Side-chain substitutions in a minibinder against malonate decarboxylase acyl carrier protein

A leucine on a helix, with charged side chains close by, marked the binding site on the target, the bacterial malonate decarboxylase acyl carrier protein. The binder was a helical miniprotein of 82 residues. Nothing was measured in the laboratory: all structures and effects on binding were computed predictions.

Target sequence: MEQLKYNLPSKAQQAQRDAILVGVTASGNCEVLLEKGDDPAHCAVDIQTSARGFGPIWQAVLSDFAERKSAGGLKIEIHDVGATPAVVSLRLDQALEAWENEHGQ

Starting binder sequence: QNLTAKEETFIASAIEALRVKKISPEAYEYNLETAREYAETELQKKAFEALVAGDLKEFKRLMRQLIPKEARTLRRRLEELQ

Structure prediction before any mutation:
Amino acid sequence: MEQLKYNLPSKAQQAQRDAILVGVTASGNCEVLLEKGDDPAHCAVDIQTSARGFGPIWQAVLSDFAERKSAGGLKIEIHDVGATPAVVSLRLDQALEAWENEHGQ
Amino acid sequence: QNLTAKEETFIASAIEALRVKKISPEAYEYNLETAREYAETELQKKAFEALVAGDLKEFKRLMRQLIPKEARTLRRRLEELQ
């Protein structure tokens, strides 16, 4: 397993919620945990992945996410068990949509 | 939803290849290769061929057939492709 950490500029997330967990730690999937972080101007991401050598791809995926979304002030933990970066990108979008959804029950 | 992990990987990777093409040639090639690897059904293979051909209109038409209406995030990502 490889652990990577990122702190990406992003627009401040306005929604206030308890932590949200999406996905599963199963083959070909990942688990994404969103929780409140400390800095409203940045998105903190911590990835534990079984893949190696994906650094530039992770940078592209995460930078794209932070630029498109209001993820500032969030702390994101990703636990990957063979998920491709595309599935991780999808899970991030799904998690943020759940964070912003008033019906997130 | 009703997508298997393999189906989701194909769909997500095919869309992601186009999303990141202008951002990272390395990410584009990785996602393109993943989509090629996971294309199993005839419909998936036709969608992959449209992707490689640069035929965005045909690609979207075929991908709409692969993505359940309830998979809102995937559908939004698809329709946002330019």
């Amino acid at each position: 397993m490889e652990q990577l950490k990122y702190n990406l500029p992003s627009k401040a997330q306005q929604a206030q919620r308890d932590a949200i967990l999406v996905g599963v730690t199963a083959s070909g999937n990942c688990e994404v945990l969103l929780e409140k972080g400390d800095d409203p101007a940045h998105c903190a991401v911590d990835i534990q992945t079984s893949a190696r050598g994906f650094g530039p791809i992770w940078q592209a995926v995460l930078s794209d996410f932070a630029e498109r979304k209001s993820a500032g002030g969030l702390k994101i933990e990703i636990h990957d068990v063979g998920a491709t970066p595309a599935v991780v990108s999808l899970r991030l979008d799904q998690a943020l949509e759940a964070w912003e959804n008033e019906h997130g029950q | 939803q009703n997508l298997t992990a393999k189906e989701e990987t194909f769909i997500a990777s095919a869309i992601e290849a186009l999303r990141v093409k202008k951002i990272s040639p390395e990410a584009y090639e990785y996602n393109l290769e993943t989509a090629r690897e996971y294309a199993e059904t005839e419909l998936q293979k036709k969608a992959f061929e449209a992707l490689v051909a640069g035929d965005l209109k045909e690609f979207k038409r075929l991908m709409r057939q692969l993505i359940p209406k309830e998979a809102r995030t995937l559908r939004r990502r698809l329709e946002e492709l330019q």

In the binder's first helix, Glu8 lay against that leucine, target Leu90, and paired with target Arg91; Ala12 and Glu16 met target Ala86, and Arg19 paired with target Asp64. Its second helix covered target Phe54, Pro56, Ile57 and Pro85, while its fifth ran along target Ser89, Leu90, Asp93, Gln94 and Glu97. Each round altered the best binder so far, termed the parent, and was judged against it.

Round 1. With Glu16Pro in place, the target was predicted to be engaged far worse than by the parent. Binder residue 16 lost its packing against target Ala86, the pose shifted, and binder Glu26 left target Pro56. Proline lacks the backbone hydrogen-bond donor that a helix needs, so it probably distorted the first helix.

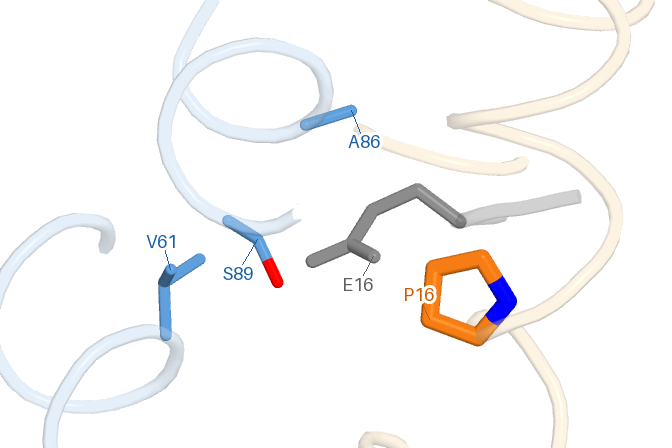
Glu16Pro, with the old side chain in gray, the new one in orange, and target Val61, Ala86 and Ser89 in blue. These views use one predicted model apiece and draw its polar contacts as dashes; the description keeps to bonds found in a majority of the models.

Round 2. The Ala12Leu + Ala27Thr variant was expected to be far less able to bind. The alanines had rested against target Ala86 and Ile57, respectively, and without them no reliable complex emerged. Larger side chains may have crowded these close approaches, although neither substitution could be blamed individually.

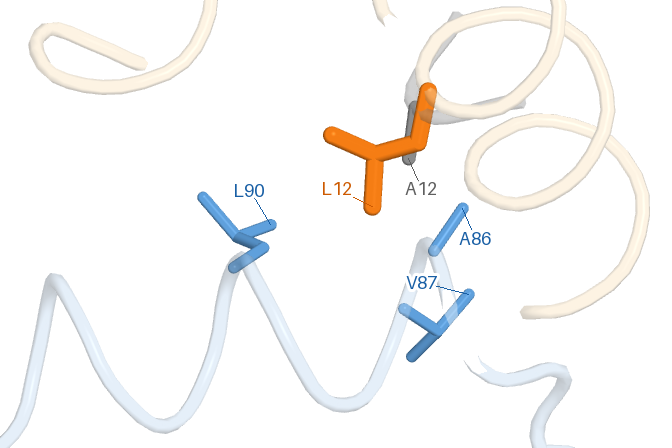
Ala12Leu beside target Ala86, Val87 and Leu90.

Round 3. The Ile23Lys + Ala71Glu variant gained predicted affinity and became the parent. Binder Ile23 had only grazed target Asp64, whereas lysine formed a salt bridge with it; Glu71, in a binder loop, brushed target Gln94. The new charge pair plausibly outweighed some lost packing by the binder's second helix, but the substitutions were not tested separately.

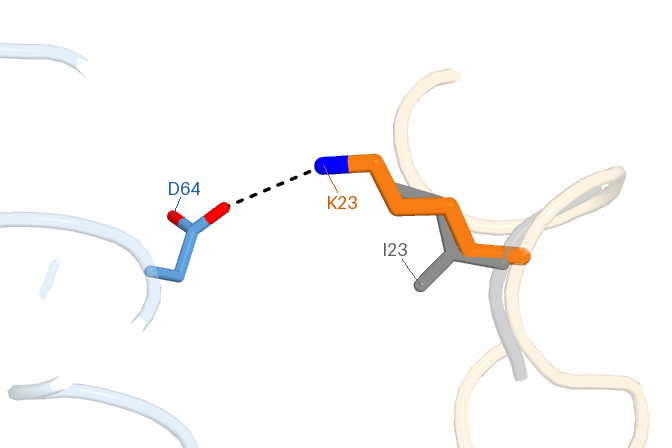
Ile23Lys near target Asp64, with the old binder superposed on the new pose.

Round 4. Lys22Glu made little difference to modelled binding and was not retained. Neither side chain held a lasting contact with the target, which probably explained why reversing the charge at this first-helix position was tolerated.

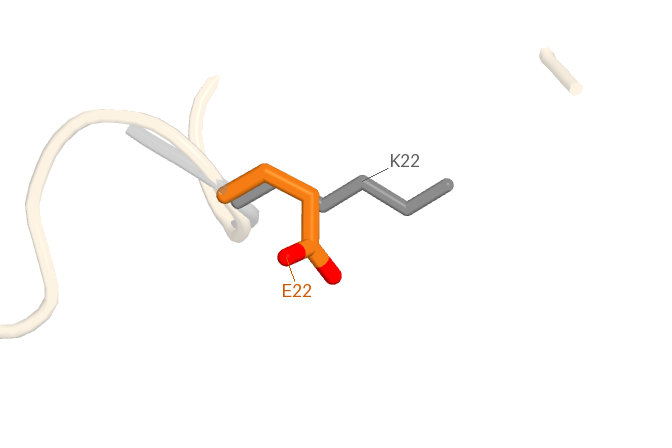
Lys22Glu, with the old binder superposed on the new pose and no target residue near enough to draw.

Round 5. With Glu8Phe + Glu16Asp in place, computed engagement of the target was far worse, and the binder could not be placed with confidence. Phenylalanine removed the charge that had paired with target Arg91, while aspartate, shorter and less suited to a helix, replaced the glutamate against target Ala86. Either could have contributed.

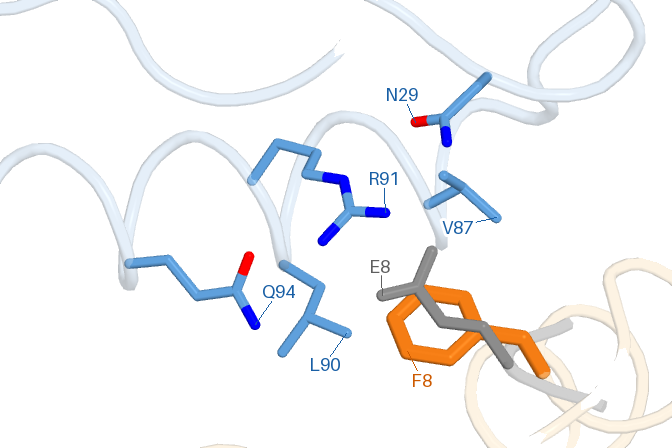
Glu8Phe among target Val87, Leu90 and Arg91.

Round 6. Lys23Ser was predicted to leave the binder less able to bind. The salt bridge to target Asp64 disappeared, serine found no stable partner, and binder Thr73 lost its packing against target Asp93. This single substitution suggested that the reach and positive charge of lysine were useful here.

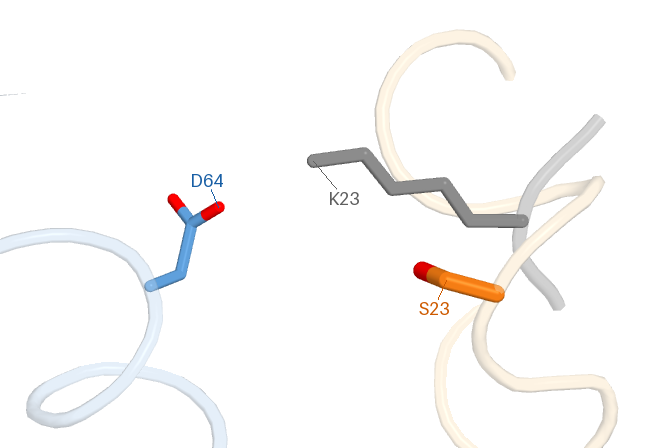
Lys23Ser opposite target Asp64.

Round 7. The Tyr30Ala + Thr73Ser variant lost affinity in the model. In the binder's second helix, alanine gave up the tyrosine's contact with target Pro85. In its fifth, serine preserved the hydrogen bond to target Glu97 but not the threonine's packing against target Leu90, Asp93, Gln94 and Glu97. Both substitutions removed nonpolar surface, a likely source of the loss.

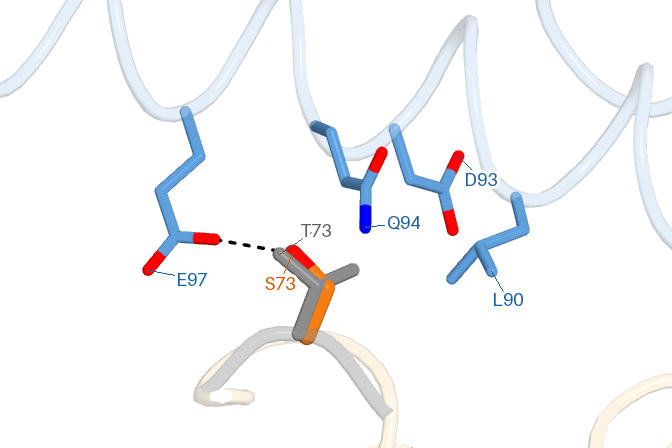
Thr73Ser with target Leu90, Asp93, Gln94 and Glu97.

Round 8. Glu8Asp + Glu71Asp made predicted binding weaker. Binder Asp8 still paired with target Arg91, and binder Asp71 gained a hydrogen bond to target Gln94, but binder residues 8 and 73 no longer lay against target Leu90. Preserving the charges apparently did not compensate for uncovering the leucine.

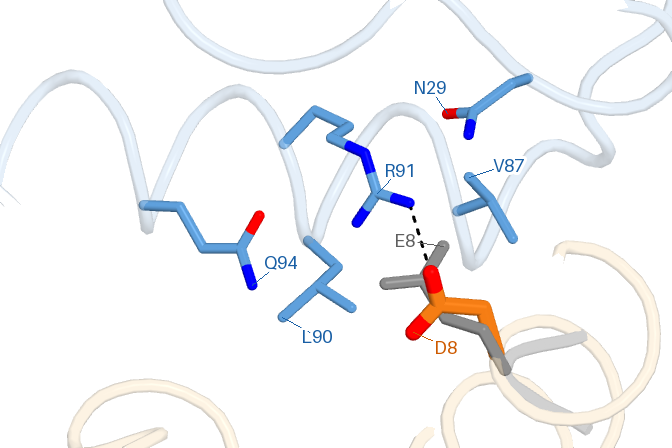
Glu8Asp near target Val87, Leu90 and Arg91.

Round 9. With Ala12Ser + Glu16Lys in place, the target was expected to be engaged far worse than by the parent. Both original residues had touched target Ala86, and the variant had no dependable bound arrangement. A hydroxyl in a nonpolar contact, or a positive charge near target Arg68, might have been responsible.

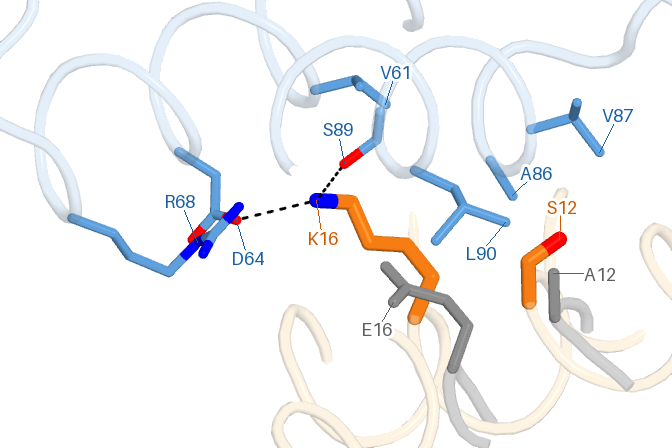
Ala12Ser + Glu16Lys with target Val61, Asp64, Arg68, Ala86 and Leu90.

Round 10. The Thr9Leu + Asn31Arg variant was modelled as far less able to bind. Binder Leu9 settled against target Thr84, which threonine had only skimmed, and binder residue 31 exchanged a marginal contact with target Ala86 for equally faint ones with Val61 and Pro85. Binder Glu16 approached the like-charged target Asp64 but also hydrogen-bonded to target Ser89. These contacts did not explain so large a loss.

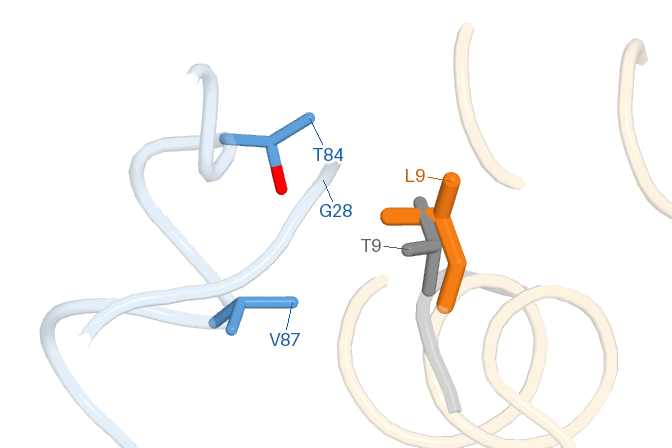
Thr9Leu beside target Gly28, Thr84 and Val87.

Round 11. The Glu8Phe variant lost predicted affinity. The ring lay across target Val87, Leu90 and Arg91, but this broader packing apparently could not replace the glutamate's salt bridge to Arg91. The loss was smaller than in round 5, implying that Glu16Asp had added to the damage there.

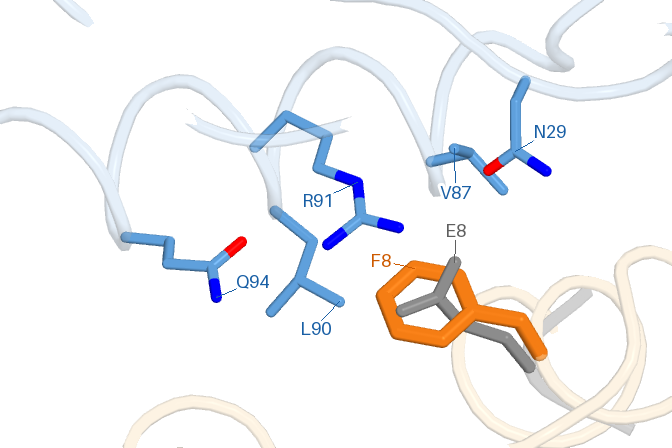
Glu8Phe with target Asn29, Val87, Leu90, Arg91 and Gln94.

Round 12. Ala12Leu + Tyr30Ile made computed binding far weaker. The parent's residues had met target Ala86 and Pro85, respectively, whereas the variant gave no trustworthy pose. Added bulk in the binder's first helix and loss of the ring from its second were both plausible causes.

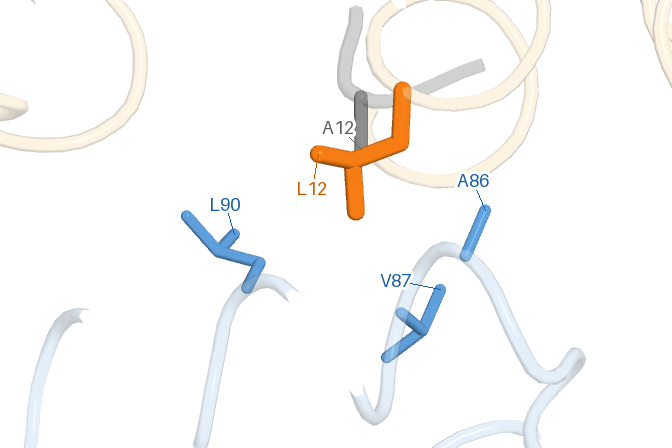
Ala12Leu facing target Ala86, Val87 and Leu90.

Round 13. With Arg19Trp + Thr73Tyr in place, predicted engagement was far worse. Binder Trp19 stayed against target Arg68, but target Asp64 lost its salt bridges to binder residues 19 and 23. Binder Tyr73 touched target Gln94 and Glu97 without the threonine's hydrogen bond or its contact with target Leu90 and Asp93. The rings seemed poor replacements for specific polar pairings, though their separate costs were unknown.

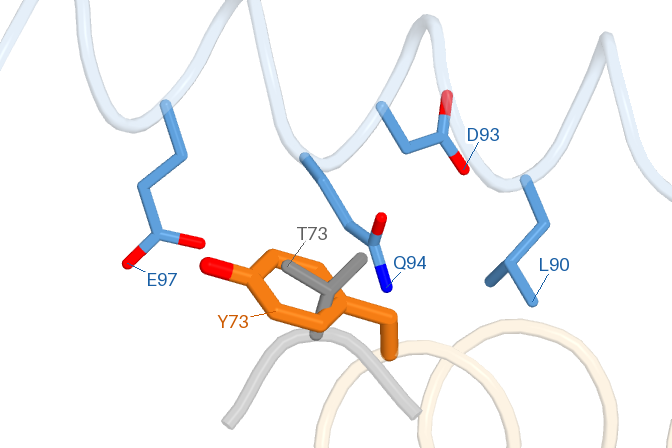
Thr73Tyr alongside target Leu90, Asp93, Gln94 and Glu97.

Round 14. Glu8Asn + Leu74Tyr was expected to leave the binder far less able to bind. The neutral asparagine lost both the salt bridge to target Arg91 and the packing against target Leu90. Binder Tyr74 still met that leucine, but binder Thr73 no longer did, perhaps displaced by its larger neighbor.

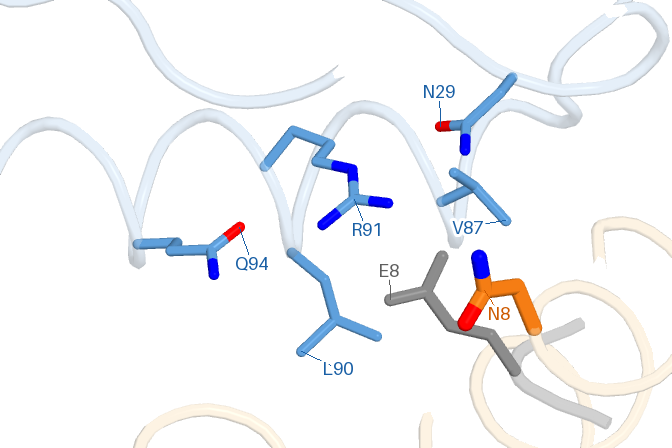
Glu8Asn among target Asn29, Val87, Leu90 and Arg91.

Round 15. The Ala5Lys + Ala12Leu variant lost modelled affinity. Binder Lys5 scarcely reached target Asn29, while binder Leu12 extended from target Ala86 onto Val87 and Leu90. Despite some new contacts elsewhere, binder Glu8 lost target Leu90 and Arg91, and binder Lys23 lost its pairing with target Asp64. The larger residue at position 12 may have gained its packing at the expense of existing interactions.

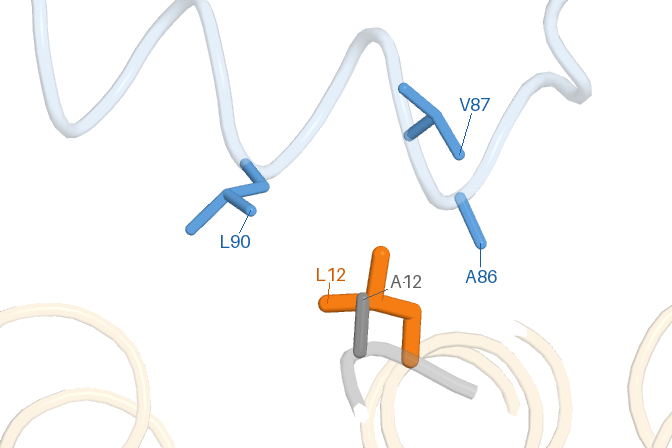
Ala12Leu with target Ala86, Val87 and Leu90.

Round 16. Glu8Val + Leu74Val made predicted binding far weaker, so the round 3 design remained the parent. Binder Val8 touched target Val87 instead of Leu90 and Arg91, while binder Val74 stayed on target Leu90. The missing salt bridge and the modest helix propensity of valine could both have mattered.

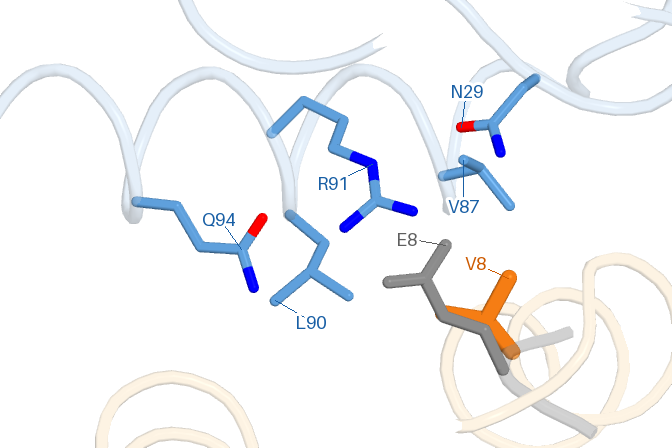
Glu8Val near target Val87, Leu90 and Arg91.

Round 17. With Arg75Gln + Arg77Gln in place, the target was predicted to be engaged better, and this variant became the parent. Binder residue 75 had no persistent target contact in either form. Binder Arg77 had bonded to target Ser89 and Asp93 but lay near the positive target Arg68; glutamine hydrogen-bonded to Asp93 without that repulsion, a possible reason for the pair's gain. Meanwhile, binder Lys23 lost its salt bridge to target Asp64, and binder Glu16 met target Val61 and Ser89 while nearing Asp64.

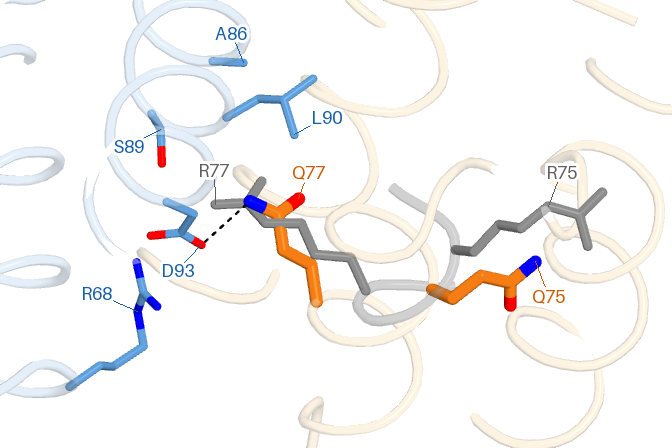
Arg75Gln + Arg77Gln with target Arg68, Ser89, Leu90 and Asp93.

Round 18. Glu16Val was expected to leave the binder better able to bind, and it was retained. Valine kept the packing against target Ala86 and gave up the contacts with target Val61 and Ser89, but it also removed a negative charge from beside target Asp64. Binder Arg19 now packed against that aspartate, losing a salt bridge to target Asp93, and binder Gln77 reached target Leu90. Relief of repulsion and a more nonpolar contact probably accounted for the gain.

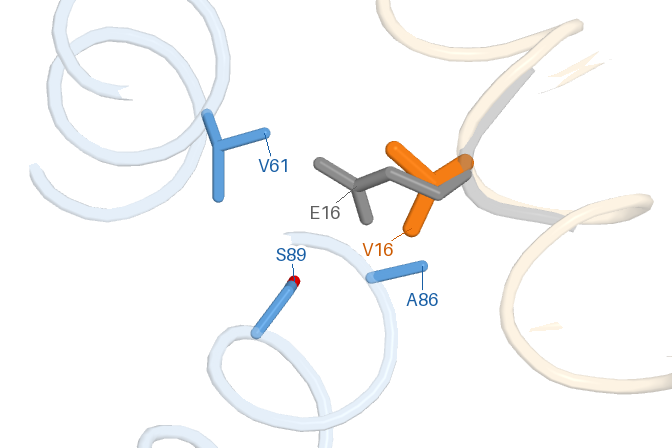
Glu16Val beside target Val61, Ala86 and Ser89.

The best design overall came from round 18 and carried Glu16Val + Ile23Lys + Ala71Glu + Arg75Gln + Arg77Gln. It was predicted to bind far better than the starting binder, and its interface was modelled with confidence.

Final binder sequence: QNLTAKEETFIASAIVALRVKKKSPEAYEYNLETAREYAETELQKKAFEALVAGDLKEFKRLMRQLIPKEERTLQRQLEELQ

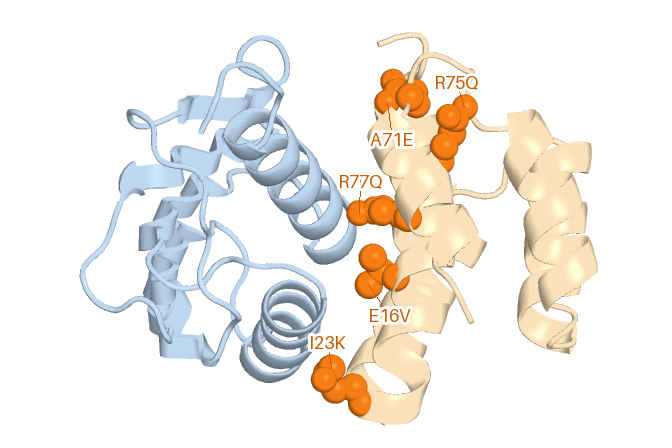
The final complex, with the target in pale blue, the binder in pale orange and the side chains that differ from the start as orange spheres.

Taken together, the predictions favored a binder that surrounded target Leu90 while satisfying the charges beside it. Binder Glu8 had both the length to cover the leucine and the charge to pair with target Arg91. Binder Thr73, Leu74 and Gln77 completed the cover, with Thr73 and Arg76 bonding to target Glu97 and the neutral Gln77 to target Asp93. Against target Ala86, compact nonpolar residues were preferred: alanine at binder position 12 and valine at 16.

The target's other acidic patch favored long, basic side chains, with binder Arg19 paired to target Asp64 and binder Lys23 finally to target Glu67. Binder Glu26, Ala27 and the aromatic Tyr30 covered the nonpolar surface of target Phe54, Pro56, Ile57 and Pro85. The predictions argued against proline at binder position 16, loss of the glutamate at 8 and a short, neutral residue at 23. Largely on the weaker evidence of paired substitutions, they also disfavored bulk at binder position 12, replacement of binder Tyr30 or Thr73, and like charges facing target Asp64 or Arg68 from binder positions 16 and 77.